# Tuning a minibinder against a putative extracellular solute-binding protein

Target sequence: MKKLSLGIMVLALISSQQVLAKNWQEIKQSGELRIGVPGDYAPLAFHDKQGKLIGYDVDMAKSLADNLNLKVNFVMTSWPTLSEDLAADKFDIAMGGVTATPGRAAQFVLSNAVVKNGKIALANCQQSQKFPTLEAIDRKSVKVIVNPGGTNQSFVDANIKQAQIIRTKDNVANLQGVRDKSADIMFTDLIEGDYYQSKEPGVFCVATAEVLPGTGSYKVYMMAKDNKHLLNEVNQWLSGQTKSTLAHKWNISE

Starting binder sequence: MNENMTLEEQAQEILMAFSESQMNAAYKKGNPGEEDYKAYMARIKAFRAALLVEFAEALAEEKS

Structure prediction before any mutation:
């Protein structure tokens, strides 16, 4: 029994070691850098009215690929499948709104911080004054709308005890629910809240005065745990001027 | 845990990390159904209740 358990453990370890992400040499030889992007997160990576993928992280990805003498290749993913898709080697690096979390840091390597962030409540401006705090929001009469797979879901599931939770397929549906008042609140990052408040004035309002306590976080780029060379290249590129230049272009506070 | 964080902020980070782990486990099996959502929400609720007890005890010790 103990020898069989040890033999199974050894075979499992060997099998795990055979599942490796594309290494730096394989990336260089391919001539492209594959960027996993969910593509529903303004202003970081989202689709414009014509369906074109744009945003701060789209421009950052193009700059990174140029810096590495690689062609950029955007690979669509989703928040619920992001970690599994990266682990399955569907892309080399995840960009477009990835929050550093302990779970992600345990499973992957994360770049140096790209932008600072934290959670806020986004509401229709007609109602936003009702919702200045989590306590004011978490009432039976309040409808909180959320999509699966990201830190917005984990925040809602952890913190919403009384309010009605409306679960949607994606972030676009959340925004629409707040816009048309079929939902009262979506929790999201300050970066997205500020963007929609500015982009659709009088429609979207950041209801909470500051980021919610204990939700201070950073946006990062996420890679396979064993791809330390790519990590080093990304961090060196982040130390240059591109991060600040593109933050200015996109009106993102650093 | 960072030494500059309040006990409340530390509790929130722990709760978020647990919620994330439960969410990720549910989605590894494919899209969760209603029963899967109920199951992992029950685990989150239990963990949150236990964490609040630990937080309250730590806060009382800090003030004593």
């Amino acid at each position: 029994m103990k020898k069989l358990s040890l033999g199974i453990m050894v075979l499992a370890l060997i099998s795990s070691q055979q599942v490796l992400a594309k290494n730096w040499q394989e990336i260089k030889q391919s001539g492209e850098l594959r960027i996993g992007v969910p593509g529903d997160y303004a202003p970081l990576a989202f689709h414009d009215k014509q369906g074109k993928l744009i945003g701060y992280d789209v421009d950052m990805a193009k700059s990174l690929a140029d810096n590495l003498n690689l062609k950029v290749n955007f690979v669509m993913t989703s928040w619920p499948t992001l970690s599994e898709d990266l682990a399955a080697d569907k892309f080399d690096i995840a960009m477009g709104g990835v929050t550093a979390t302990p779970g992600r840091a345990a499973q992957f390597v994360l770049s140096n911080a790209v932008v600072k962030n934290g959670k806020i409540a986004l509401a229709n401006c007609q109602q936003s004054q009702k919702f200045p705090t989590l306590e004011a929001i978490d009432r039976k009469s309040v409808k909180v709308i959320v999509n699966p797979g990201g830190t917005n879901q984990s925040f809602v599931d952890a913190n919403i005890k009384q309010a009605q939770i409306i679960r949607t397929k994606d972030n676009v549906a959340n925004l629409q629910g707040v816009r048309d008042k079929s939902a009262d609140i979506m929790f999201t990052d300050l970066i997205e809240g500020d963007y929609y408040q500015s982009k659709e004035p009088g429609v979207f309002c950041v209801a909470t005065a500051e980021v919610l306590p204990g939700t201070g976080s950073y946006k990062v780029y996420m890679m396979a745990k064993d791809n330390k060379h790519l990590l080093n290249e990304v961090n060196q590129w982040l130390s240059g001027q591109t991060k600040s230049t593109l933050a200015h272009k996109w009106n993102i506070s650093e | 845990m960072n030494e500059n964080m309040t006990l409340e902020e530390q509790a929130q980070e722990i709760l978020m990390a647990f919620s994330e782990s439960q969410m990720n486990a549910a989605y590894k099996k494919g899209n969760p159904g209603e029963e899967d959502y109920k199951a992992y929400m029950a685990r989150i609720k239990a963990f949150r209740a236990a964490l609040l007890v630990e937080f309250a005890e730590a806060l009382a010790e800090e003030k004593s």

The target is a putative extracellular solute-binding protein, or possibly one domain of it. The site centers on a target helix carrying Gln153, Ser154, Phe155, Asp157, Ala158 and Asn159. Around it lie the target's Thr101 to Arg104 stretch and its loops at Pro148 to Gly150 and Pro213 to Thr215. The 64-residue binder meets this surface with two helices, and every mutation below is in the binder.

All structures here are computer models, and all binding effects are predicted from them rather than measured.

## Round 1: Ser19Ala and Met23Ile

Following Ser19Ala and Met23Ile, predicted affinity stays about level with the starting design. On helix 1, Ala19 gives up a hydrogen bond to the target's Ser154 backbone but still touches Ala158. Ile23 trades target Gly149 and Gly150 for Asp157, keeping Gln153.

Elsewhere, binder Gln12 gains a hydrogen bond to target Asn159, while binder Glu20 loses one to target Gly103. These changes may cancel out. The start remains the baseline, meaning the best design so far.

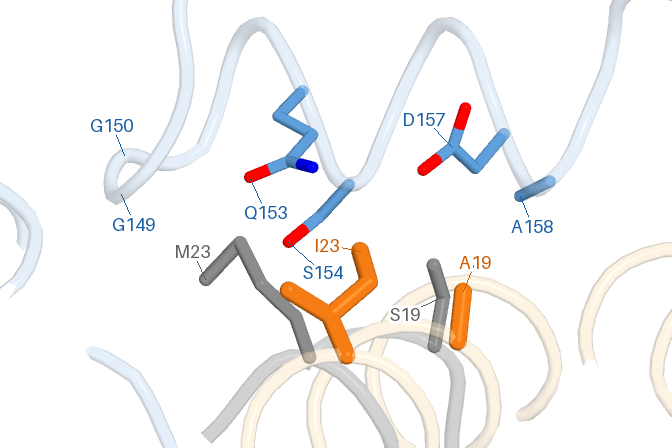
Ser19Ala and Met23Ile near target Gln153, Ser154 and Ala158, with old side chains gray, new ones orange and target residues blue. In every panel, a dashed line is a polar contact in that particular model; the text goes by what most predictions agree on, which may be fewer bonds.

## Round 2: Met41Glu

If the binder takes on Met41Glu, the complex is predicted to form far less readily. Met41, on helix 2, rests against target Asp157, and the variant has no reliable bound pose. Placing one carboxylate beside another plausibly causes repulsion.

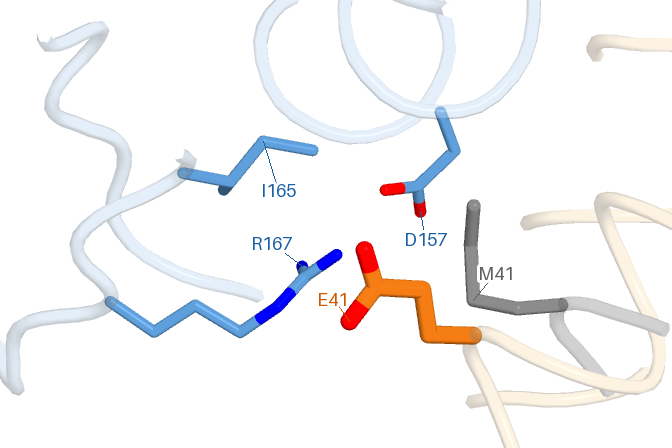
Met41Glu near target Asp157, Ile165 and Arg167.

## Round 3: Glu20Asp

With Glu20Asp, the binder's modelled hold loosens sharply. Glu20 reaches from helix 1 to hydrogen-bond with target Thr101 and the Gly103 backbone. The variant cannot be placed confidently. Aspartate keeps the charge but is one methylene shorter, so reach probably matters.

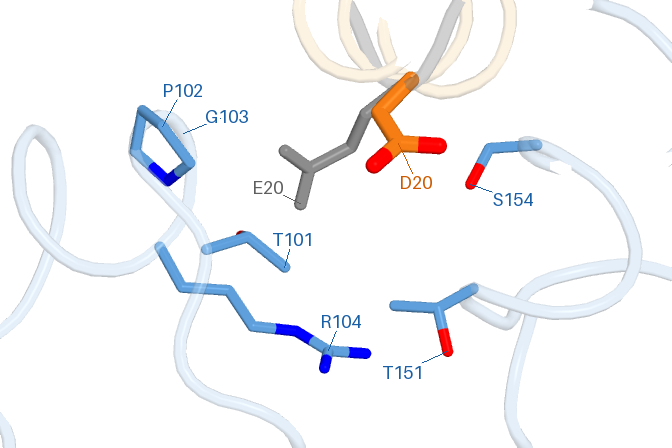
Glu20Asp overlaid on the baseline pose, near target Thr101 and Gly103.

## Round 4: Ser19Thr

Put simply, Ser19Thr is predicted to make the binder stick much more tightly. Thr19 loses serine's hydrogen bond to the target backbone, but keeps its packing against Ser154 and Ala158 and adds Asp157. Binder Gln12 also bonds to target Asn159. The extra methyl group may improve the fit between the helices. This becomes the baseline.

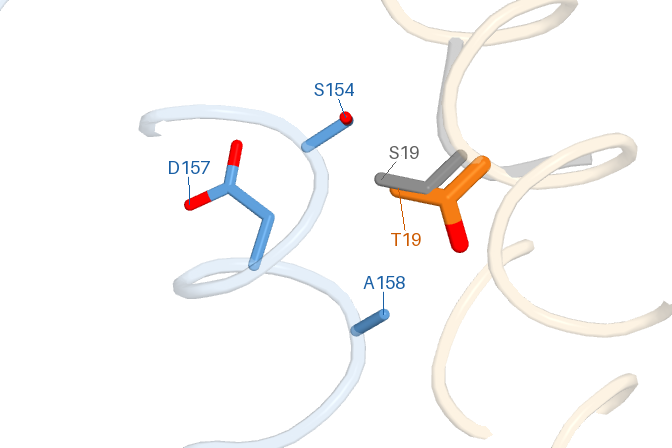
Ser19Thr beside target Ser154, Asp157 and Ala158.

## Round 5: Gln12Leu, Met23Thr and Arg48Thr

Computed affinity after Gln12Leu, Met23Thr and Arg48Thr falls far below the baseline. Leucine cannot reproduce Gln12's hydrogen bond to target Asn159. Threonine is shorter than both Met23, which covers target Gly150, Gln153 and Ser154, and Arg48, which bonds from helix 2 to the target's Ala158 backbone. No convincing pose emerges, and any of the three could be responsible.

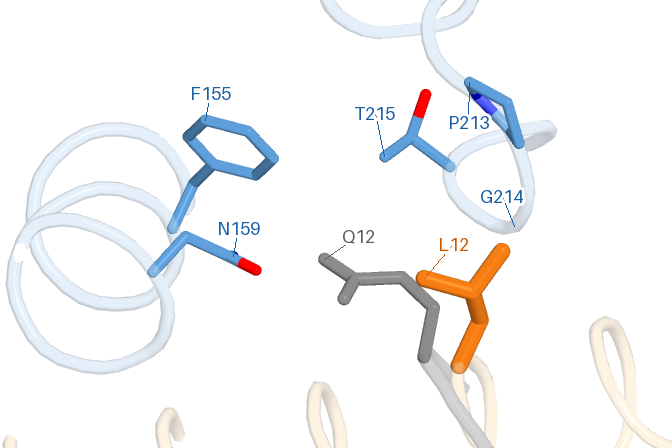
Gln12Leu overlaid on the baseline pose, near target Asn159 and Gly214.

## Round 6: Met16Ser, Met23Tyr and Arg48Tyr

If the binder carries Met16Ser, Met23Tyr and Arg48Tyr, the complex is expected to form much less readily. Met16 lies against target Ser154 and Phe155, packing that little serine would probably lose. The tyrosines put rigid rings where flexible chains fit before. The pose is uncertain, and the effects cannot be separated.

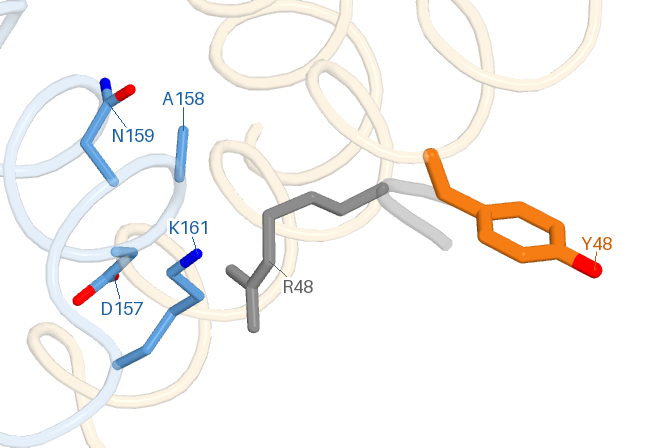
Arg48Tyr overlaid on the baseline pose, near target Ala158 and Lys161.

## Round 7: Phe55Leu

With Phe55Leu, the predicted hold is essentially unchanged. Neither side chain makes a lasting target contact from this helix 2 position, which fits a neutral result. The baseline keeps Phe55.

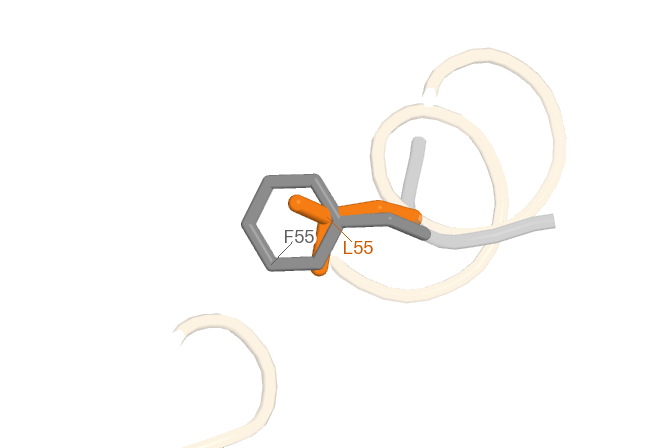
Phe55Leu, with no target residue close enough to draw.

## Round 8: Ala17Ser, Met23Arg and Tyr27Met

Together, Ala17Ser, Met23Arg and Tyr27Met make the modelled binder stick far less tightly. In the baseline, Ala17 touches target Pro102, while Tyr27 leans on target Pro148 and hydrogen-bonds to Gln153. The variant, which has no dependable pose, removes that ring and hydroxyl and makes two nonpolar contact residues polar. Each change could contribute.

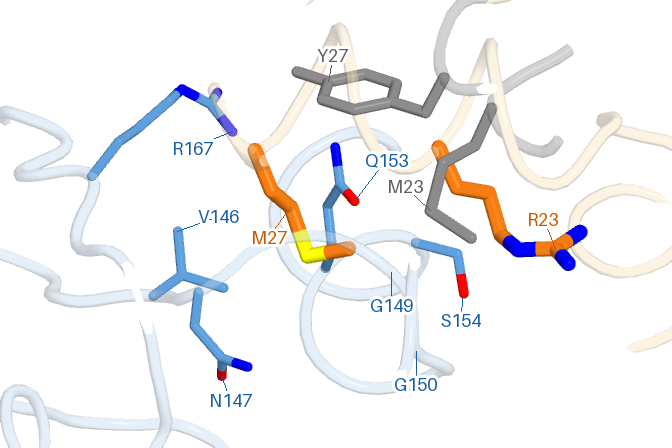
Tyr27Met and Met23Arg overlaid on the baseline pose, near target Gly149, Gly150 and Gln153.

## Round 9: Glu9Asp

Predicted affinity decreases following Glu9Asp. Glu9, early in helix 1, lies along target Pro213 and Gly214. Asp9 gains a hydrogen bond to the Gly214 backbone but no longer touches Pro213, suggesting that the longer chain's packing is worth more than the new bond.

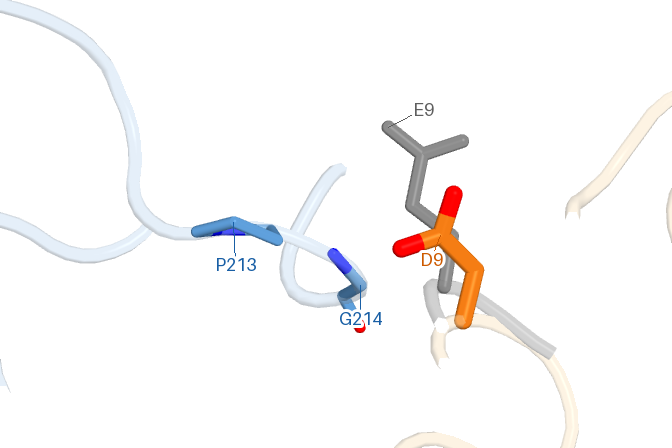
Glu9Asp beside target Pro213 and Gly214.

## Round 10: Gln12Arg

If the binder undergoes Gln12Arg, the complex is predicted to form far less readily. Arg12 retains glutamine's contacts with target Asn159 and Gly214 and adds a hydrogen bond to the Pro213 backbone. Further bonds appear elsewhere, though binder Thr19 loses touch with target Asp157. The contacts do not explain so large a drop.

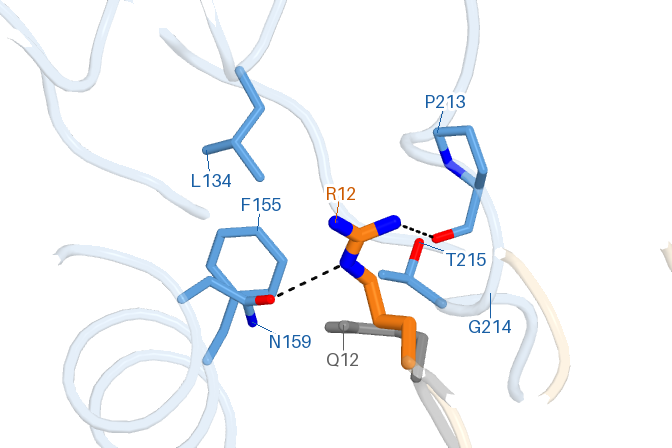
Gln12Arg near target Asn159, Pro213 and Gly214.

## Round 11: Ala17Met, Gly30Asp and Arg43Asn

With Ala17Met, Gly30Asp and Arg43Asn, the computed hold loosens greatly. Of the original residues, only Ala17 steadily touches the target, at Pro102, where methionine may be too bulky. The changes at loop position 30 and helix 2 position 43 could instead disturb the binder's fold. There is no trustworthy pose to help decide.

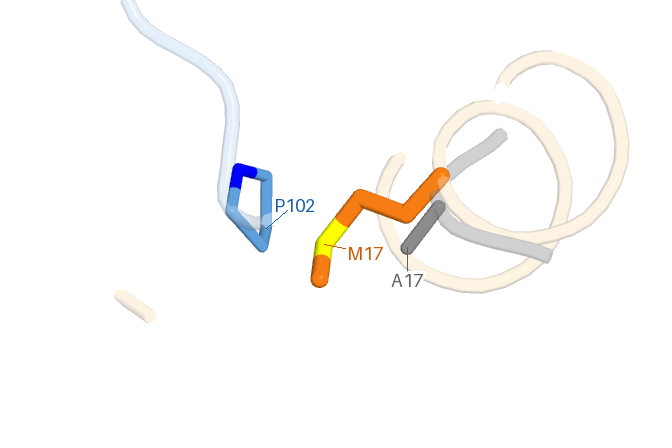
Ala17Met overlaid on the baseline pose, beside target Pro102.

## Round 12: Glu13Met and Phe55Leu

In short, Glu13Met with Phe55Leu is predicted to make the binder stick more tightly. Phe55Leu alone is neutral in round 7, which points to Glu13Met. Yet Met13 only grazes target Gly214, which Glu13 rests against, so added contact is not the explanation. Removing a charge beside this loop may help. Both mutations join the baseline.

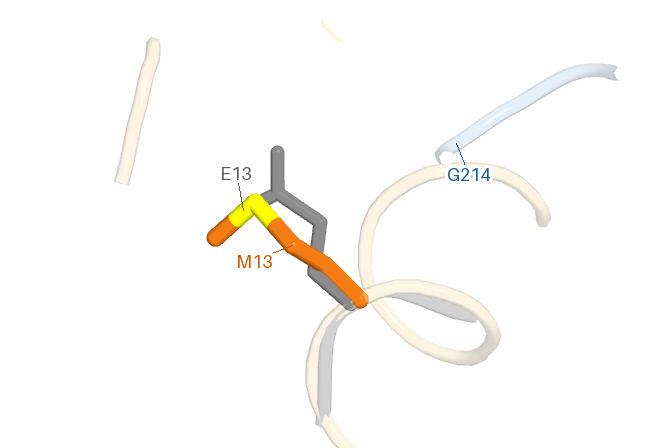
Glu13Met beside target Gly214.

## Round 13: Tyr40Phe

Relative to the baseline, predicted affinity drops steeply after Tyr40Phe. Tyr40, on helix 2, both packs against and hydrogen-bonds to target Asp157. Phenylalanine lacks only the hydroxyl, yet the variant finds no reliable pose, suggesting that this bond is an anchor.

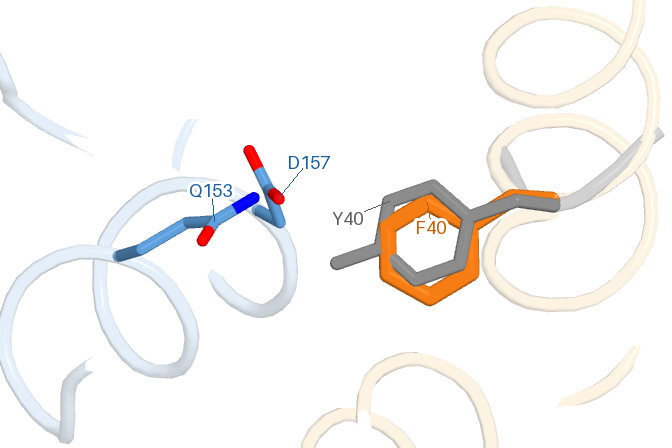
Tyr40Phe overlaid on the baseline pose, near target Gln153 and Asp157.

## Round 14: Thr19Pro, Tyr37Leu and Leu52Asp

Given Thr19Pro, Tyr37Leu and Leu52Asp, the complex is expected to form much less readily. Proline may distort helix 1 where it meets target Ser154, Asp157 and Ala158. Leucine cannot supply Tyr37's hydrogen bond to target Arg167. Leu52 has no steady target contact, but aspartate could destabilize helix 2. Both the pose and the cause remain uncertain.

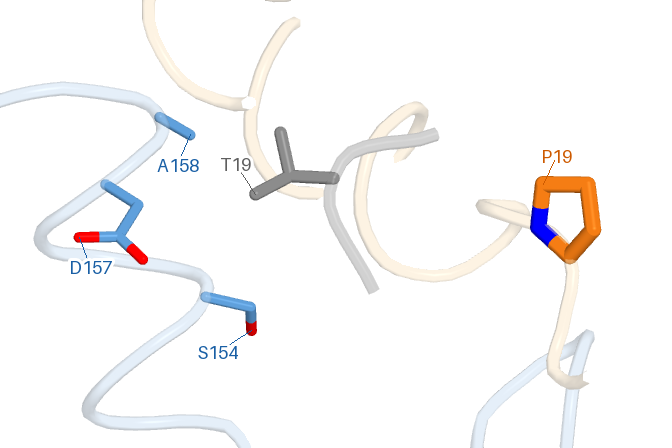
Thr19Pro overlaid on the baseline pose, near target Ser154, Asp157 and Ala158.

## Round 15: Thr19Val, Tyr27Asp and Leu52Asp

With Thr19Val, Tyr27Asp and Leu52Asp, the modelled hold weakens greatly, and no clear pose remains. Valine keeps threonine's shape without its hydroxyl, while Asp27 removes the ring lying against target Pro148 and Gln153. Leu52Asp recurs from round 14, so it could be a shared cause.

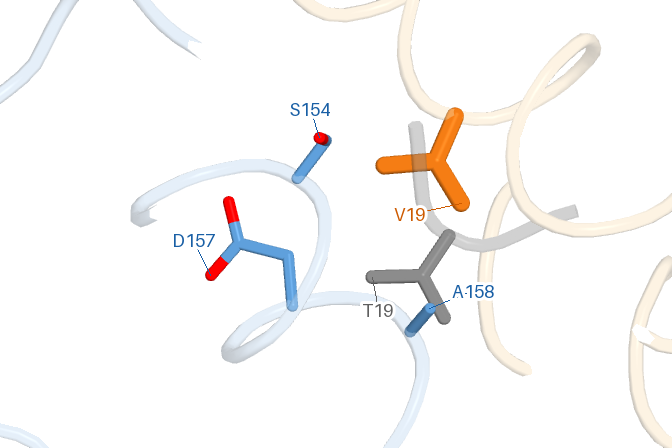
Thr19Val beside target Ser154, Asp157 and Ala158.

## Round 16: Tyr27Leu and Arg48Glu

Tyr27Leu plus Arg48Glu is predicted to make the binder stick far less tightly. The pair removes the groups that hydrogen-bond to target Gln153 and the Ala158 backbone, and Glu48 brings negative charge near target Asp157. Either mutation might explain why the variant cannot be placed with confidence.

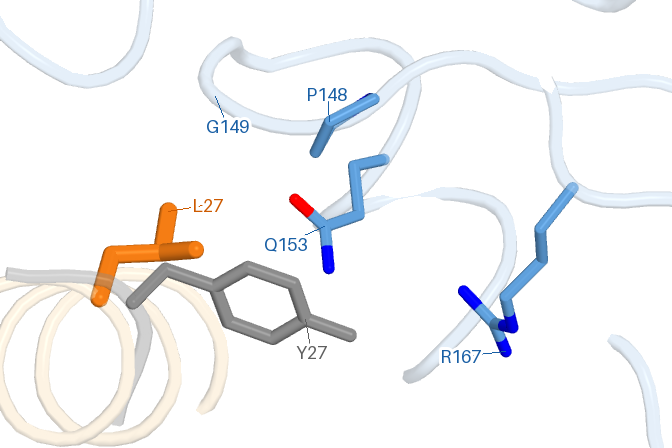
Tyr27Leu overlaid on the baseline pose, near target Pro148, Gly149 and Gln153.

## Round 17: Thr19Ser, Ala26Leu and Leu52Arg

Following Thr19Ser, Ala26Leu and Leu52Arg, predicted affinity increases. Ser19 regains the hydrogen bond to the target's Ser154 backbone and lets go of Asp157. Leu26 just brushes target Gln153, and Arg52 makes no steady contact.

Elsewhere, binder Met23 reaches target Gly149, Tyr27 reaches target Pro80, and Tyr40 bonds to target Gln153. Binder Met16 leaves target Ser154, and Tyr37 loses its bond to target Arg167. Since threonine beats serine in round 4, the gain may depend on the accompanying mutations. All three are kept.

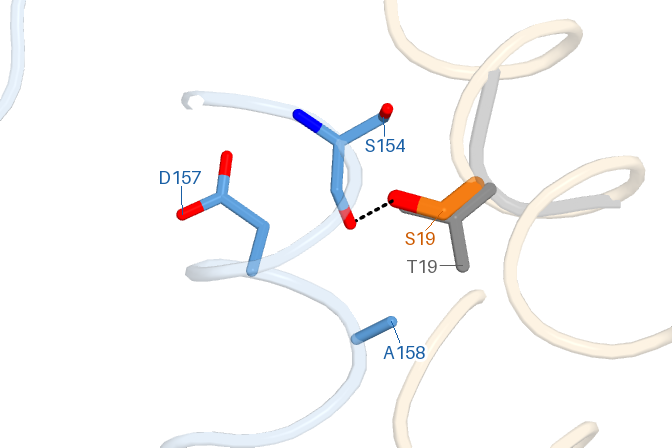
Thr19Ser beside target Ser154, Asp157 and Ala158.

## What the predictions favor

The best design overall comes from round 17: MNENMTLEEQAQMILMAFSESQMNALYKKGNPGEEDYKAYMARIKAFRAALRVELAEALAEEKS

It differs from the start by Glu13Met, Ala26Leu, Leu52Arg and Phe55Leu, and its predicted binding is far better.

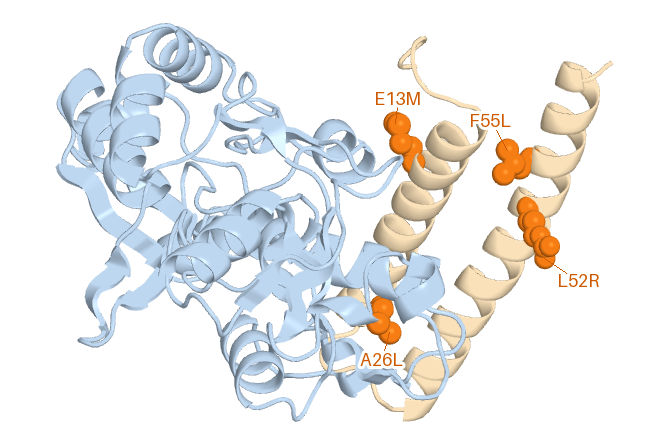
The final complex, with the target pale blue, the binder pale orange and side chains that differ from the start as orange spheres.

Single mutations give the clearest guidance. The predictions favor a binder with glutamate at 20, long enough to reach target Thr101 and Gly103, and with Tyr40's hydroxyl and an uncharged Met41 beside target Asp157. Along the target's Pro213 and Gly214, they prefer glutamate to aspartate at 9, glutamine to arginine at 12, and probably methionine at 13. Position 19 suits a small hydroxyl-bearing residue, with threonine ahead in the only direct comparison.

Binder Met16, Ala17, Met23, Tyr27, Tyr37 and Arg48 also line the interface and look worth keeping, though they are only changed in combinations. The predictions argue against shortening side chains that reach the target, placing an acid beside its Asp157 and, more tentatively, putting proline or aspartate within the binder's helices.